# Side-chain swaps in an antibody Fv against an archaeal sliding clamp

The starting design was an antibody Fv, made of a VH and a VL domain, that could not be placed on its target with any confidence. That target was DNA polymerase sliding clamp 1 (pcn1) from Pyrobaculum aerophilum.

Target sequence: MAKQVLTYIDAKEFAYIIDSISVLVEEANFLIRNDGLYLRALDVSRTAMVDLAIPKESFEEFPEVEELRFGLNFKELKKLLRRVKKGDKISMEFEEGRVRIKLIGKSVRSIVVPSIEVVGEELPTPKVVYTAMVKAASDVLATAVKDADAVADEVKFEASEEALIISASSDKGEVEVKLDKNSELVYEFDVKEPASARFSLEYLVDITSKTSKISDIVTIELATAKPIYLSFDIPAGGKISYFIAPRVE

Starting design: VH: QVQLQQSGPGLVKPSQTLSLTCAISGDSVSSNSAAWNWIRQSPSRGLEWLGRTRYRSKWHNDYAESVKSRITINPDTSKNQFSLQLNSVTPEDTAVYYCARDEGSPASMEDYFGVDAFDIWGQGTMVTVSS VL: DIQMTQSPSSLSASVGDRVTITCRTSQSIKSYLNWYQQKPGKAPKLLIYYASSLQSGVPSRFSGSGSGTDFTLTISSLQPEDFATYYCQQSYTFGQGTKVEIK

In silico complex, binder last:
Amino acid sequence: MAKQVLTYIDAKEFAYIIDSISVLVEEANFLIRNDGLYLRALDVSRTAMVDLAIPKESFEEFPEVEELRFGLNFKELKKLLRRVKKGDKISMEFEEGRVRIKLIGKSVRSIVVPSIEVVGEELPTPKVVYTAMVKAASDVLATAVKDADAVADEVKFEASEEALIISASSDKGEVEVKLDKNSELVYEFDVKEPASARFSLEYLVDITSKTSKISDIVTIELATAKPIYLSFDIPAGGKISYFIAPRVE
Amino acid sequence: QVQLQQSGPGLVKPSQTLSLTCAISGDSVSSNSAAWNWIRQSPSRGLEWLGRTRYRSKWHNDYAESVKSRITINPDTSKNQFSLQLNSVTPEDTAVYYCARDEGSPASMEDYFGVDAFDIWGQGTMVTVSS
Amino acid sequence: DIQMTQSPSSLSASVGDRVTITCRTSQSIKSYLNWYQQKPGKAPKLLIYYASSLQSGVPSRFSGSGSGTDFTLTISSLQPEDFATYYCQQSYTFGQGTKVEIK
């Protein structure tokens, strides 16, 4: 039988990817196809979705399969990944009912975890027509949502032809962060139609904090009263992205 | 437990307005986890979705392009029902009309997947458009 | 617009037969396809949602399978009450139906 192994050169980057996914879910299905590694998952409240796509060209080794699906619980994987050092590779070998995961550096450290059955259907891409897009420094977004979290449990995103405004207000205070389209921290700004929506801060602080370790750039897409789309390009190739449903008015 | 009961006339003259009502029991027309639909069925077109109304902070209506200029769907919270009005009917509007529920919430990502399973249906109303 | 094609448009079968009905879509819809049963003079009844999930109260002889563009409804042992028309559906679009008749 052909060996079913994938190897990712940057184990530290892979650890950040796993940390980012685990903001929403403790377990999920990975899907290996002939062109890449995919993951799509909803949190338990079904208010947020994470989407991972990494092309096969981003891997040092990649299985030759039409399709391989496996579910993992991230708790044990994260314990191993906490010990990742710069320069380590990560390898995953798929066996009947289990996965052998190795960190490969000066020494090889490994665990074997069960392949679990994660119940769920394949999730489609959300059907949203976005009218506003902003590319900006990811740490600016992370700071803005952290500031919003200090005063409220929800945040408002408002895109106009001139700026993106991120704001929160409560009895504890008010926060407003304005990203002017001409700011050095705004790399692209495309607003075809103004957009406004409110979102829970439940996941946003952790999403932006963890993904800023993967990418220095975030793509933000908005439409009035529709899910926000946050996208982060992975340096070795591929993308991790999130949809978060709006608060209902 | 949830039931949909339809009412309305079965005969409408051409160029007039078709009006139907769907009464809801066991659920609320203003439920933020439901959407309320009109679907029709004819031999020539089969099952055809016409539109829906749903409450998500405000009332939102969506209509099929084929009837968008002629259709109105209105909720009535005091009677816990919703209505269909289709203006300027022709014999091609002759069909059995159904009301139906689907579940969804704008606070759930599932509302944006475009998957609507119609789990509760009214009994159907045969409407003939003839002079 | 995603087009839906059911096959066959009609079939004749006997009680106890295995019946297979297919639905093909013009584009991938992953697993977001539903199946309905409709008897003459009655409203459609939801049987299967998300390609393979059985609706509450539906007999286990009904099953759904498939993903992407090719979907199948199977009745493992046809019963007298199963003579009806069957529809697939995704989003707001329905297939044209498959009529299952007594042979």

All structures, and all judgments of whether a swap strengthened, weakened or preserved binding, were computed rather than measured. Binder residues carry a VH or VL label, and unlabelled residues belong to the target. Numbering runs sequentially along each chain and follows no antibody scheme.

## Round 1: VL p.Ser91Val

Replacing VL Ser91 in CDR-L3 with valine left predicted binding essentially unchanged. The swap exchanged a small polar side chain for a branched hydrophobic one, which generally pays off only when it has a surface to lie against. The valine made no lasting contact with the target, and the starting design was kept.

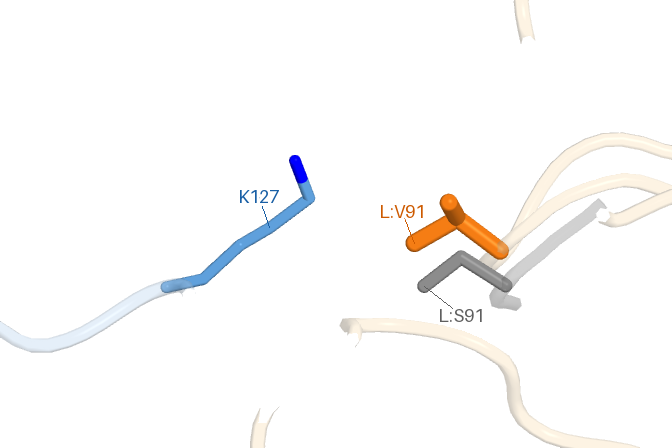
VL p.Ser91Val is shown with target Lys127, with the old side chain in gray, the new one in orange and the target in blue. Dashes in these pictures mark polar contacts in a single prediction; a bond that most other predictions lack is treated as absent in the text.

## Round 2: VH p.Ser108Gln

With glutamine in place of VH Ser108 in CDR-H3, the Fv was about as likely to bind as before, by the model. The longer residue formed a hydrogen bond to target Arg46. Exposed hydrogen bonds compete with water, which may be why this one brought no clear benefit. The swap was not carried forward.

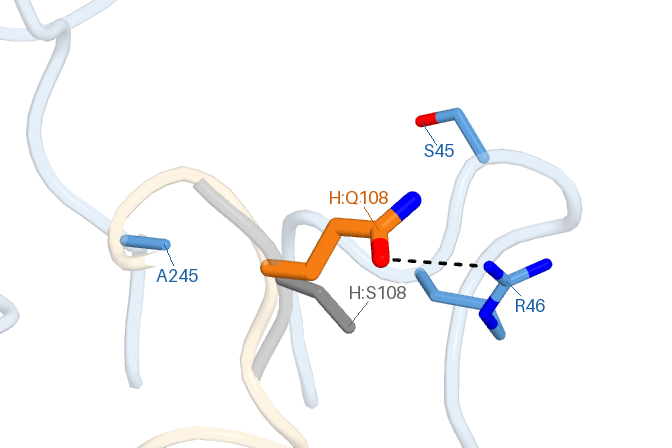
VH p.Ser108Gln is shown with target Ser45, Arg46 and Ala245.

## Round 3: VL p.Lys30Gly

Changing VL Lys30 in CDR-L1 to glycine made no appreciable difference to predicted binding. The swap removed a long, positively charged side chain and gave the backbone more freedom, but the glycine only grazed target Glu122. The starting design remained the best design so far.

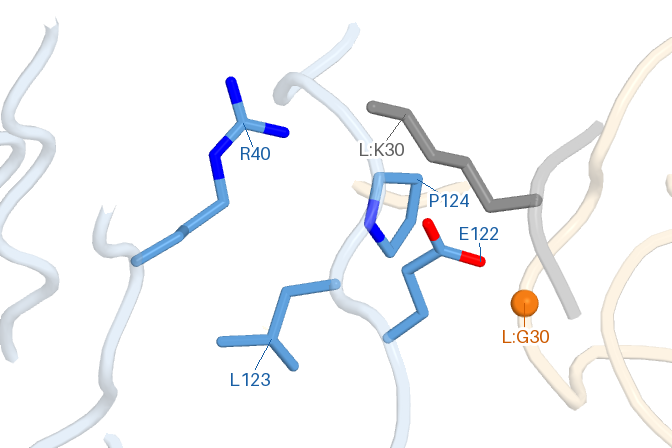
VL p.Lys30Gly appears with target Arg40, Glu122, Leu123 and Pro124.

## Round 4: VL p.Lys30Ser

Serine at the same CDR-L1 position improved predicted binding. Whereas the lysine version had no reliable placement, VL Ser30 rested against target Glu122 and Leu123 and formed a main-chain hydrogen bond with the backbone of Glu122.

Removing lysine was unlikely to be the whole explanation, because glycine had done that too. Serine may have offered a useful compromise, small enough to let the two backbones approach yet less flexible than glycine. This variant became the best design so far.

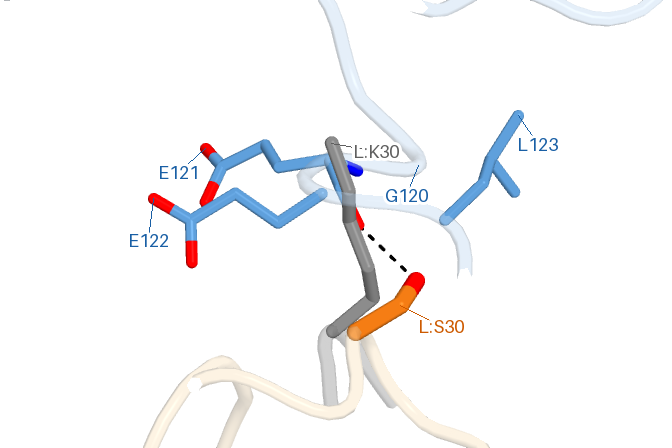
VL p.Lys30Ser is shown with target Gly120 through Leu123, with the earlier binder superposed on the new pose.

## Round 5: VH p.His60Trp

Predicted binding held steady when VH His60 in CDR-H2 became tryptophan. Histidine had only brushed target Thr224 and Lys226, and the larger ring lay more fully against both.

Elsewhere, new contacts included a hydrogen bond from VL Ser28 to Glu121, while losses included the VL Ser30 backbone bond to Glu122 and the packing of VH Glu110 against Arg46. Gains and losses plausibly cancelled, and histidine was retained.

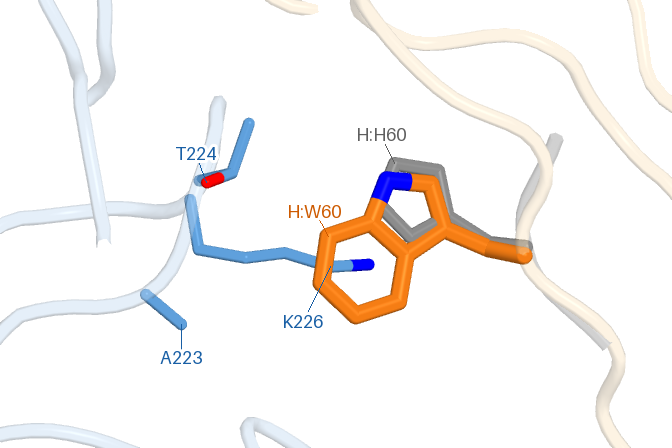
VH p.His60Trp is drawn with target Ala223, Thr224 and Lys226.

## Round 6: VH p.Met109Lys

Swapping VH Met109 in CDR-H3 for lysine was predicted to destabilize the complex severely. Methionine had filled a largely hydrophobic pocket formed by target Leu42, Thr47, Ala48, Pro126, Pro227, Phe243, Ile244 and Ala245, while its backbone hydrogen-bonded to that of Arg46. With lysine, the Fv no longer had a dependable pose.

Both side chains are long and flexible, but lysine ends in a charge that is costly to bury among nonpolar groups. The swap probably dislodged a central anchor, and it was discarded.

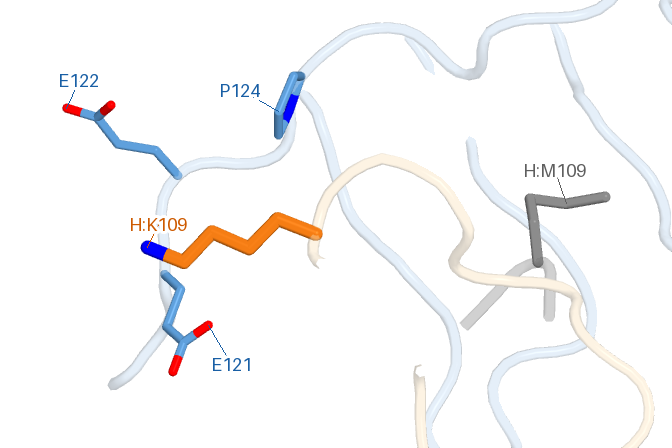
VH p.Met109Lys is shown with target Glu121, Glu122 and Pro124, with the earlier binder superposed on the new pose.

## Round 7: VH p.Tyr112His

Histidine in place of VH Tyr112, also in CDR-H3, reduced predicted binding. Tyrosine had lain against target Val128, Pro227 and Pro246 and shared a backbone hydrogen bond with Lys127. The histidine variant could not be positioned with confidence.

Aromatic faces pack well against proline rings, and the smaller, more polar imidazole may have covered this patch too poorly to hold the loop in place. Tyrosine stayed.

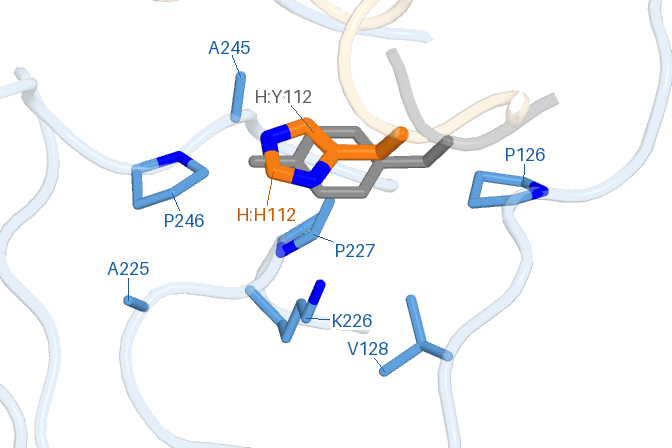
VH p.Tyr112His appears with target residues including Val128, Lys226, Pro227 and Pro246.

## Round 8: VH p.Phe113Met

When VH Phe113 in CDR-H3 became methionine, the Fv was predicted to bind far more tightly. Phenylalanine had contacted target Leu42, Met49, Pro124 and Pro126. Methionine gave up Leu42, kept the others and reached Leu123, while VH Met109 gained packing against Arg46.

These modest changes did not fully explain so large an effect. Since both residues are hydrophobic, a reasonable inference is that a flexible chain followed this surface better than a rigid ring. The swap joined VL p.Lys30Ser in the best design so far.

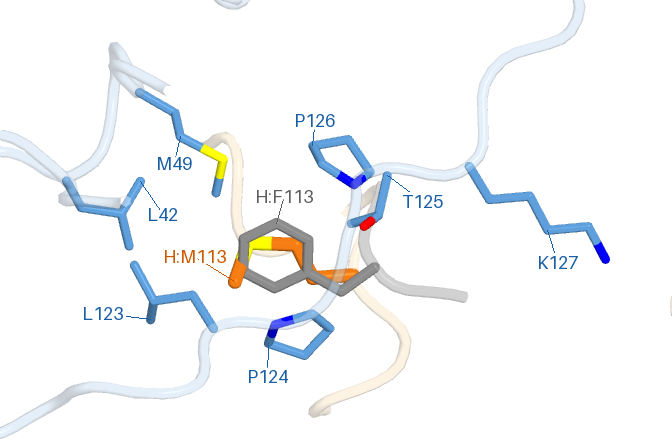
VH p.Phe113Met is drawn with target Leu42, Met49 and Leu123 through Lys127.

## Round 9: VH p.Arg54Phe

Predicted binding fell sharply with phenylalanine in place of VH Arg54 in CDR-H2. Arginine had made no persistent target contact, and phenylalanine only skimmed Lys226. VH Met109 lost its packing against Arg46, while VH Ser108 and VL Ser30 gained hydrogen bonds to the target backbone.

The contacts did not account for the drop. A bulky hydrophobic ring may have disturbed the binder's own loop, and the swap was dropped.

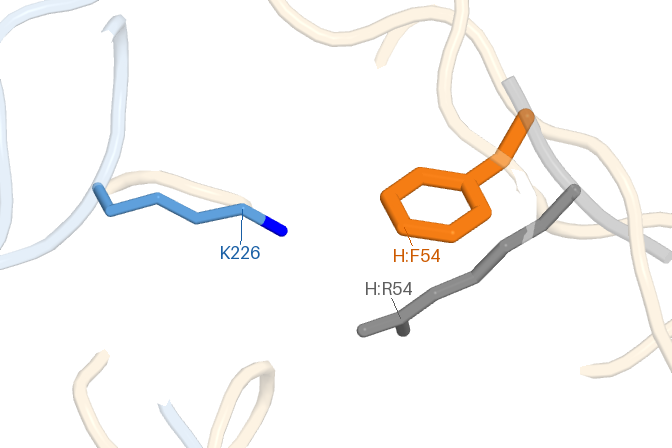
VH p.Arg54Phe is shown with target Lys226.

## Round 10: VH p.Arg54Gln

Glutamine at the same position left predicted binding about level with the best design so far. Unlike arginine, it hydrogen-bonded to target Lys226, and VH His60 gained a bond to the Thr224 backbone. However, VH Arg52 came close to the like-charged Lys226, and VH Met113 and VL Tyr32 lost their packing against Leu123.

VH Met109 again lost its packing against Arg46, so that loss alone was unlikely to explain the phenylalanine result. The position seemed to prefer a flexible polar residue, charged or not. Arginine was kept.

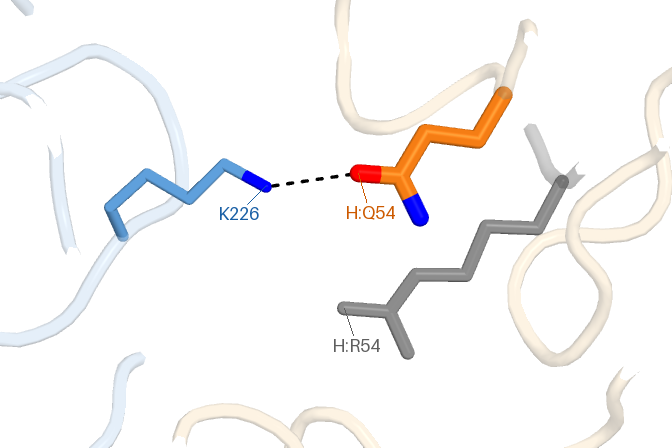
VH p.Arg54Gln is shown with target Lys226.

## Round 11: VH p.Ala107Trp

Enlarging VH Ala107 in CDR-H3 to tryptophan was predicted to stabilize the complex. Alanine had made only glancing contact with target Thr47, Ala245, Pro246 and Val248. Tryptophan settled against Arg247, a residue whose long chain and flat charged group are generally good partners for an indole ring.

VH Arg56 replaced VH Pro106 against Val248, and VH Ser57 and VH Ser108 gained hydrogen bonds to the backbones of Glu249 and Arg46, respectively. The benefit may therefore have come partly from a broader hold on the target's C-terminal tail. The swap was carried forward.

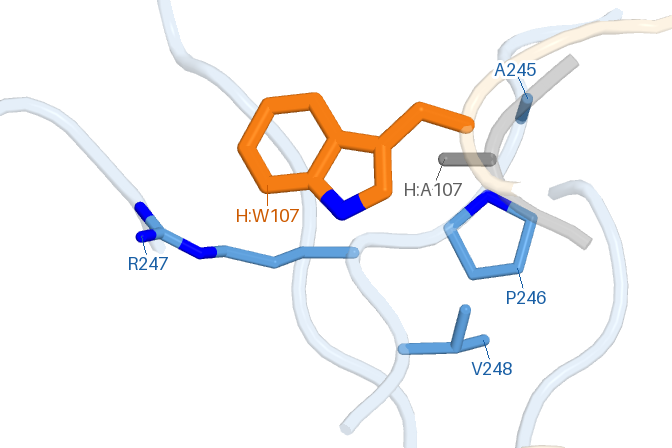
VH p.Ala107Trp appears with target Ala245, Pro246, Arg247 and Val248.

## Round 12: VH p.Ser57Thr

Threonine in place of VH Ser57 in CDR-H2 neither clearly improved nor reduced predicted binding. Serine's hydrogen bond to the Glu249 backbone gave way to packing against target Ala225, consistent with threonine's extra methyl group. Other contacts appeared, including a salt bridge from VH Lys58 to Glu193, but the exchange apparently came out even. Serine remained.

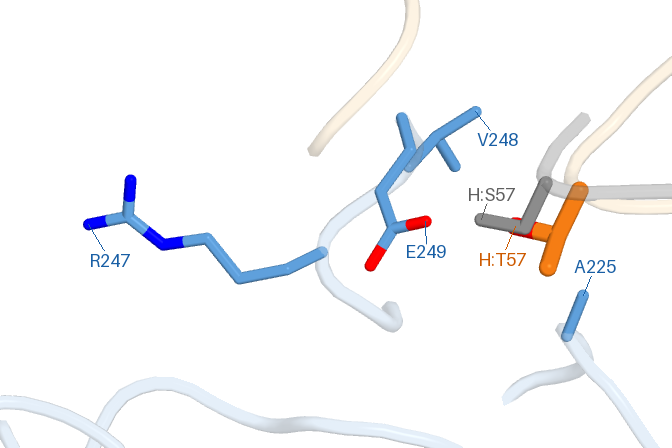
VH p.Ser57Thr is drawn with target Ala225, Arg247, Val248 and Glu249.

## Round 13: VH p.His60Leu

With leucine replacing VH His60 in CDR-H2, the Fv was predicted to bind more weakly. Histidine by now rested against target Lys226, whereas leucine made only faint contact with Thr224, Ala225 and Lys226. New contacts elsewhere, such as VH Lys58 against Ala225, did not compensate.

Because tryptophan had been tolerated here, albeit in an earlier design, a flat ring may have suited the lysine better than a branched aliphatic group did. Histidine was kept.

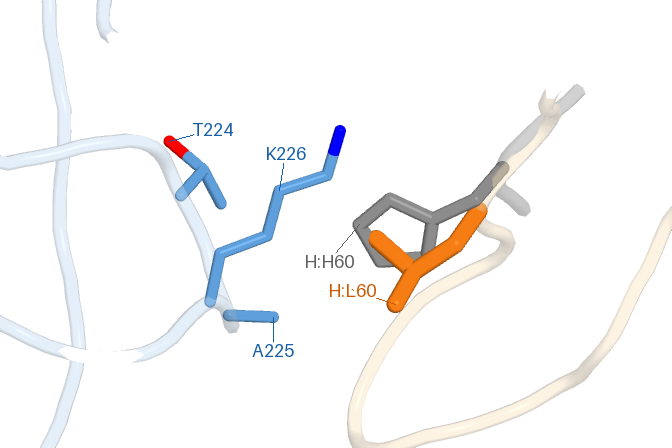
VH p.His60Leu is shown with target Thr224, Ala225 and Lys226.

## Round 14: VH p.Tyr112Trp

Changing VH Tyr112 in CDR-H3 to tryptophan probably made the Fv less likely to bind, by the model. Like tyrosine, it formed the backbone bond with target Lys127 and lay against Lys226, Pro227 and Pro246.

Any cost seemed to arise nearby: VH Trp107 lost its contact with Arg247, although VH Pro106 and VH Asn32 gained packing against Val248. The larger ring may have shifted the loop, and the swap was not kept.

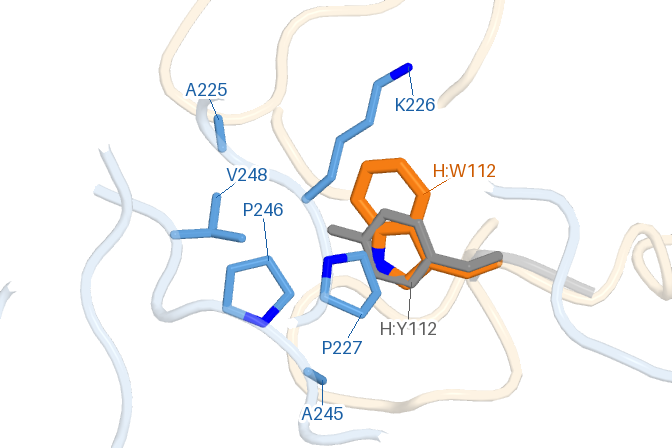
VH p.Tyr112Trp appears with target residues including Lys226, Pro227, Pro246 and Val248.

## The final design: VL p.Lys30Ser, VH p.Ala107Trp and VH p.Phe113Met

The best design overall was the variant from round 11. It had a confidently modelled interface and was predicted to bind far more tightly than the start.

Final design: VH: QVQLQQSGPGLVKPSQTLSLTCAISGDSVSSNSAAWNWIRQSPSRGLEWLGRTRYRSKWHNDYAESVKSRITINPDTSKNQFSLQLNSVTPEDTAVYYCARDEGSPWSMEDYMGVDAFDIWGQGTMVTVSS VL: DIQMTQSPSSLSASVGDRVTITCRTSQSISSYLNWYQQKPGKAPKLLIYYASSLQSGVPSRFSGSGSGTDFTLTISSLQPEDFATYYCQQSYTFGQGTKVEIK

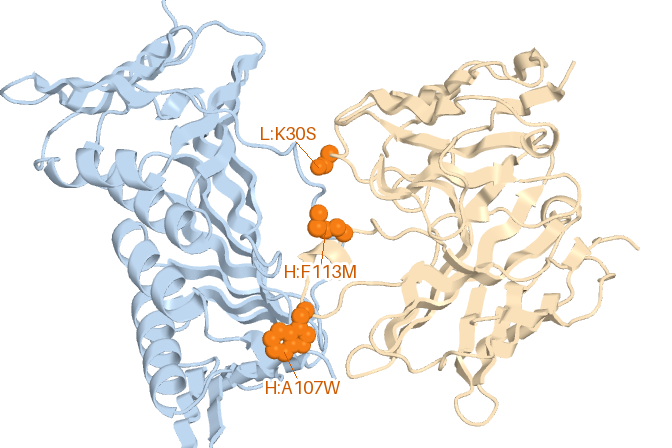
The whole final complex is shown with the target in pale blue, the binder in pale orange and the side chains that differ from the start as orange spheres.

## What the predictions favored

CDR-H3 carried the modelled interface. The predictions favored methionine at VH 109 in the hydrophobic pocket, another methionine at VH 113 against Met49, Leu123, Pro124 and Pro126, tyrosine at VH 112 over Pro227 and Pro246, and tryptophan at VH 107 against Arg247. Backbone hydrogen bonds to Arg46 and Lys127, and a salt bridge from VH Glu110 to Arg46, accompanied this packing.

Around that core, they favored an aromatic ring at VH 60 beside Lys226, a flexible polar residue at VH 54, and serine at VL 30, although that serine kept no steady contact in the final complex.

The swaps to avoid, by the model, were above all lysine at VH 109 and phenylalanine at VH 54, followed by leucine at VH 60, histidine at VH 112 and probably tryptophan there too. Extra polar contacts at the edges often left predicted binding unchanged, while the largest predicted gain came from changing the shape of a side chain that was already hydrophobic.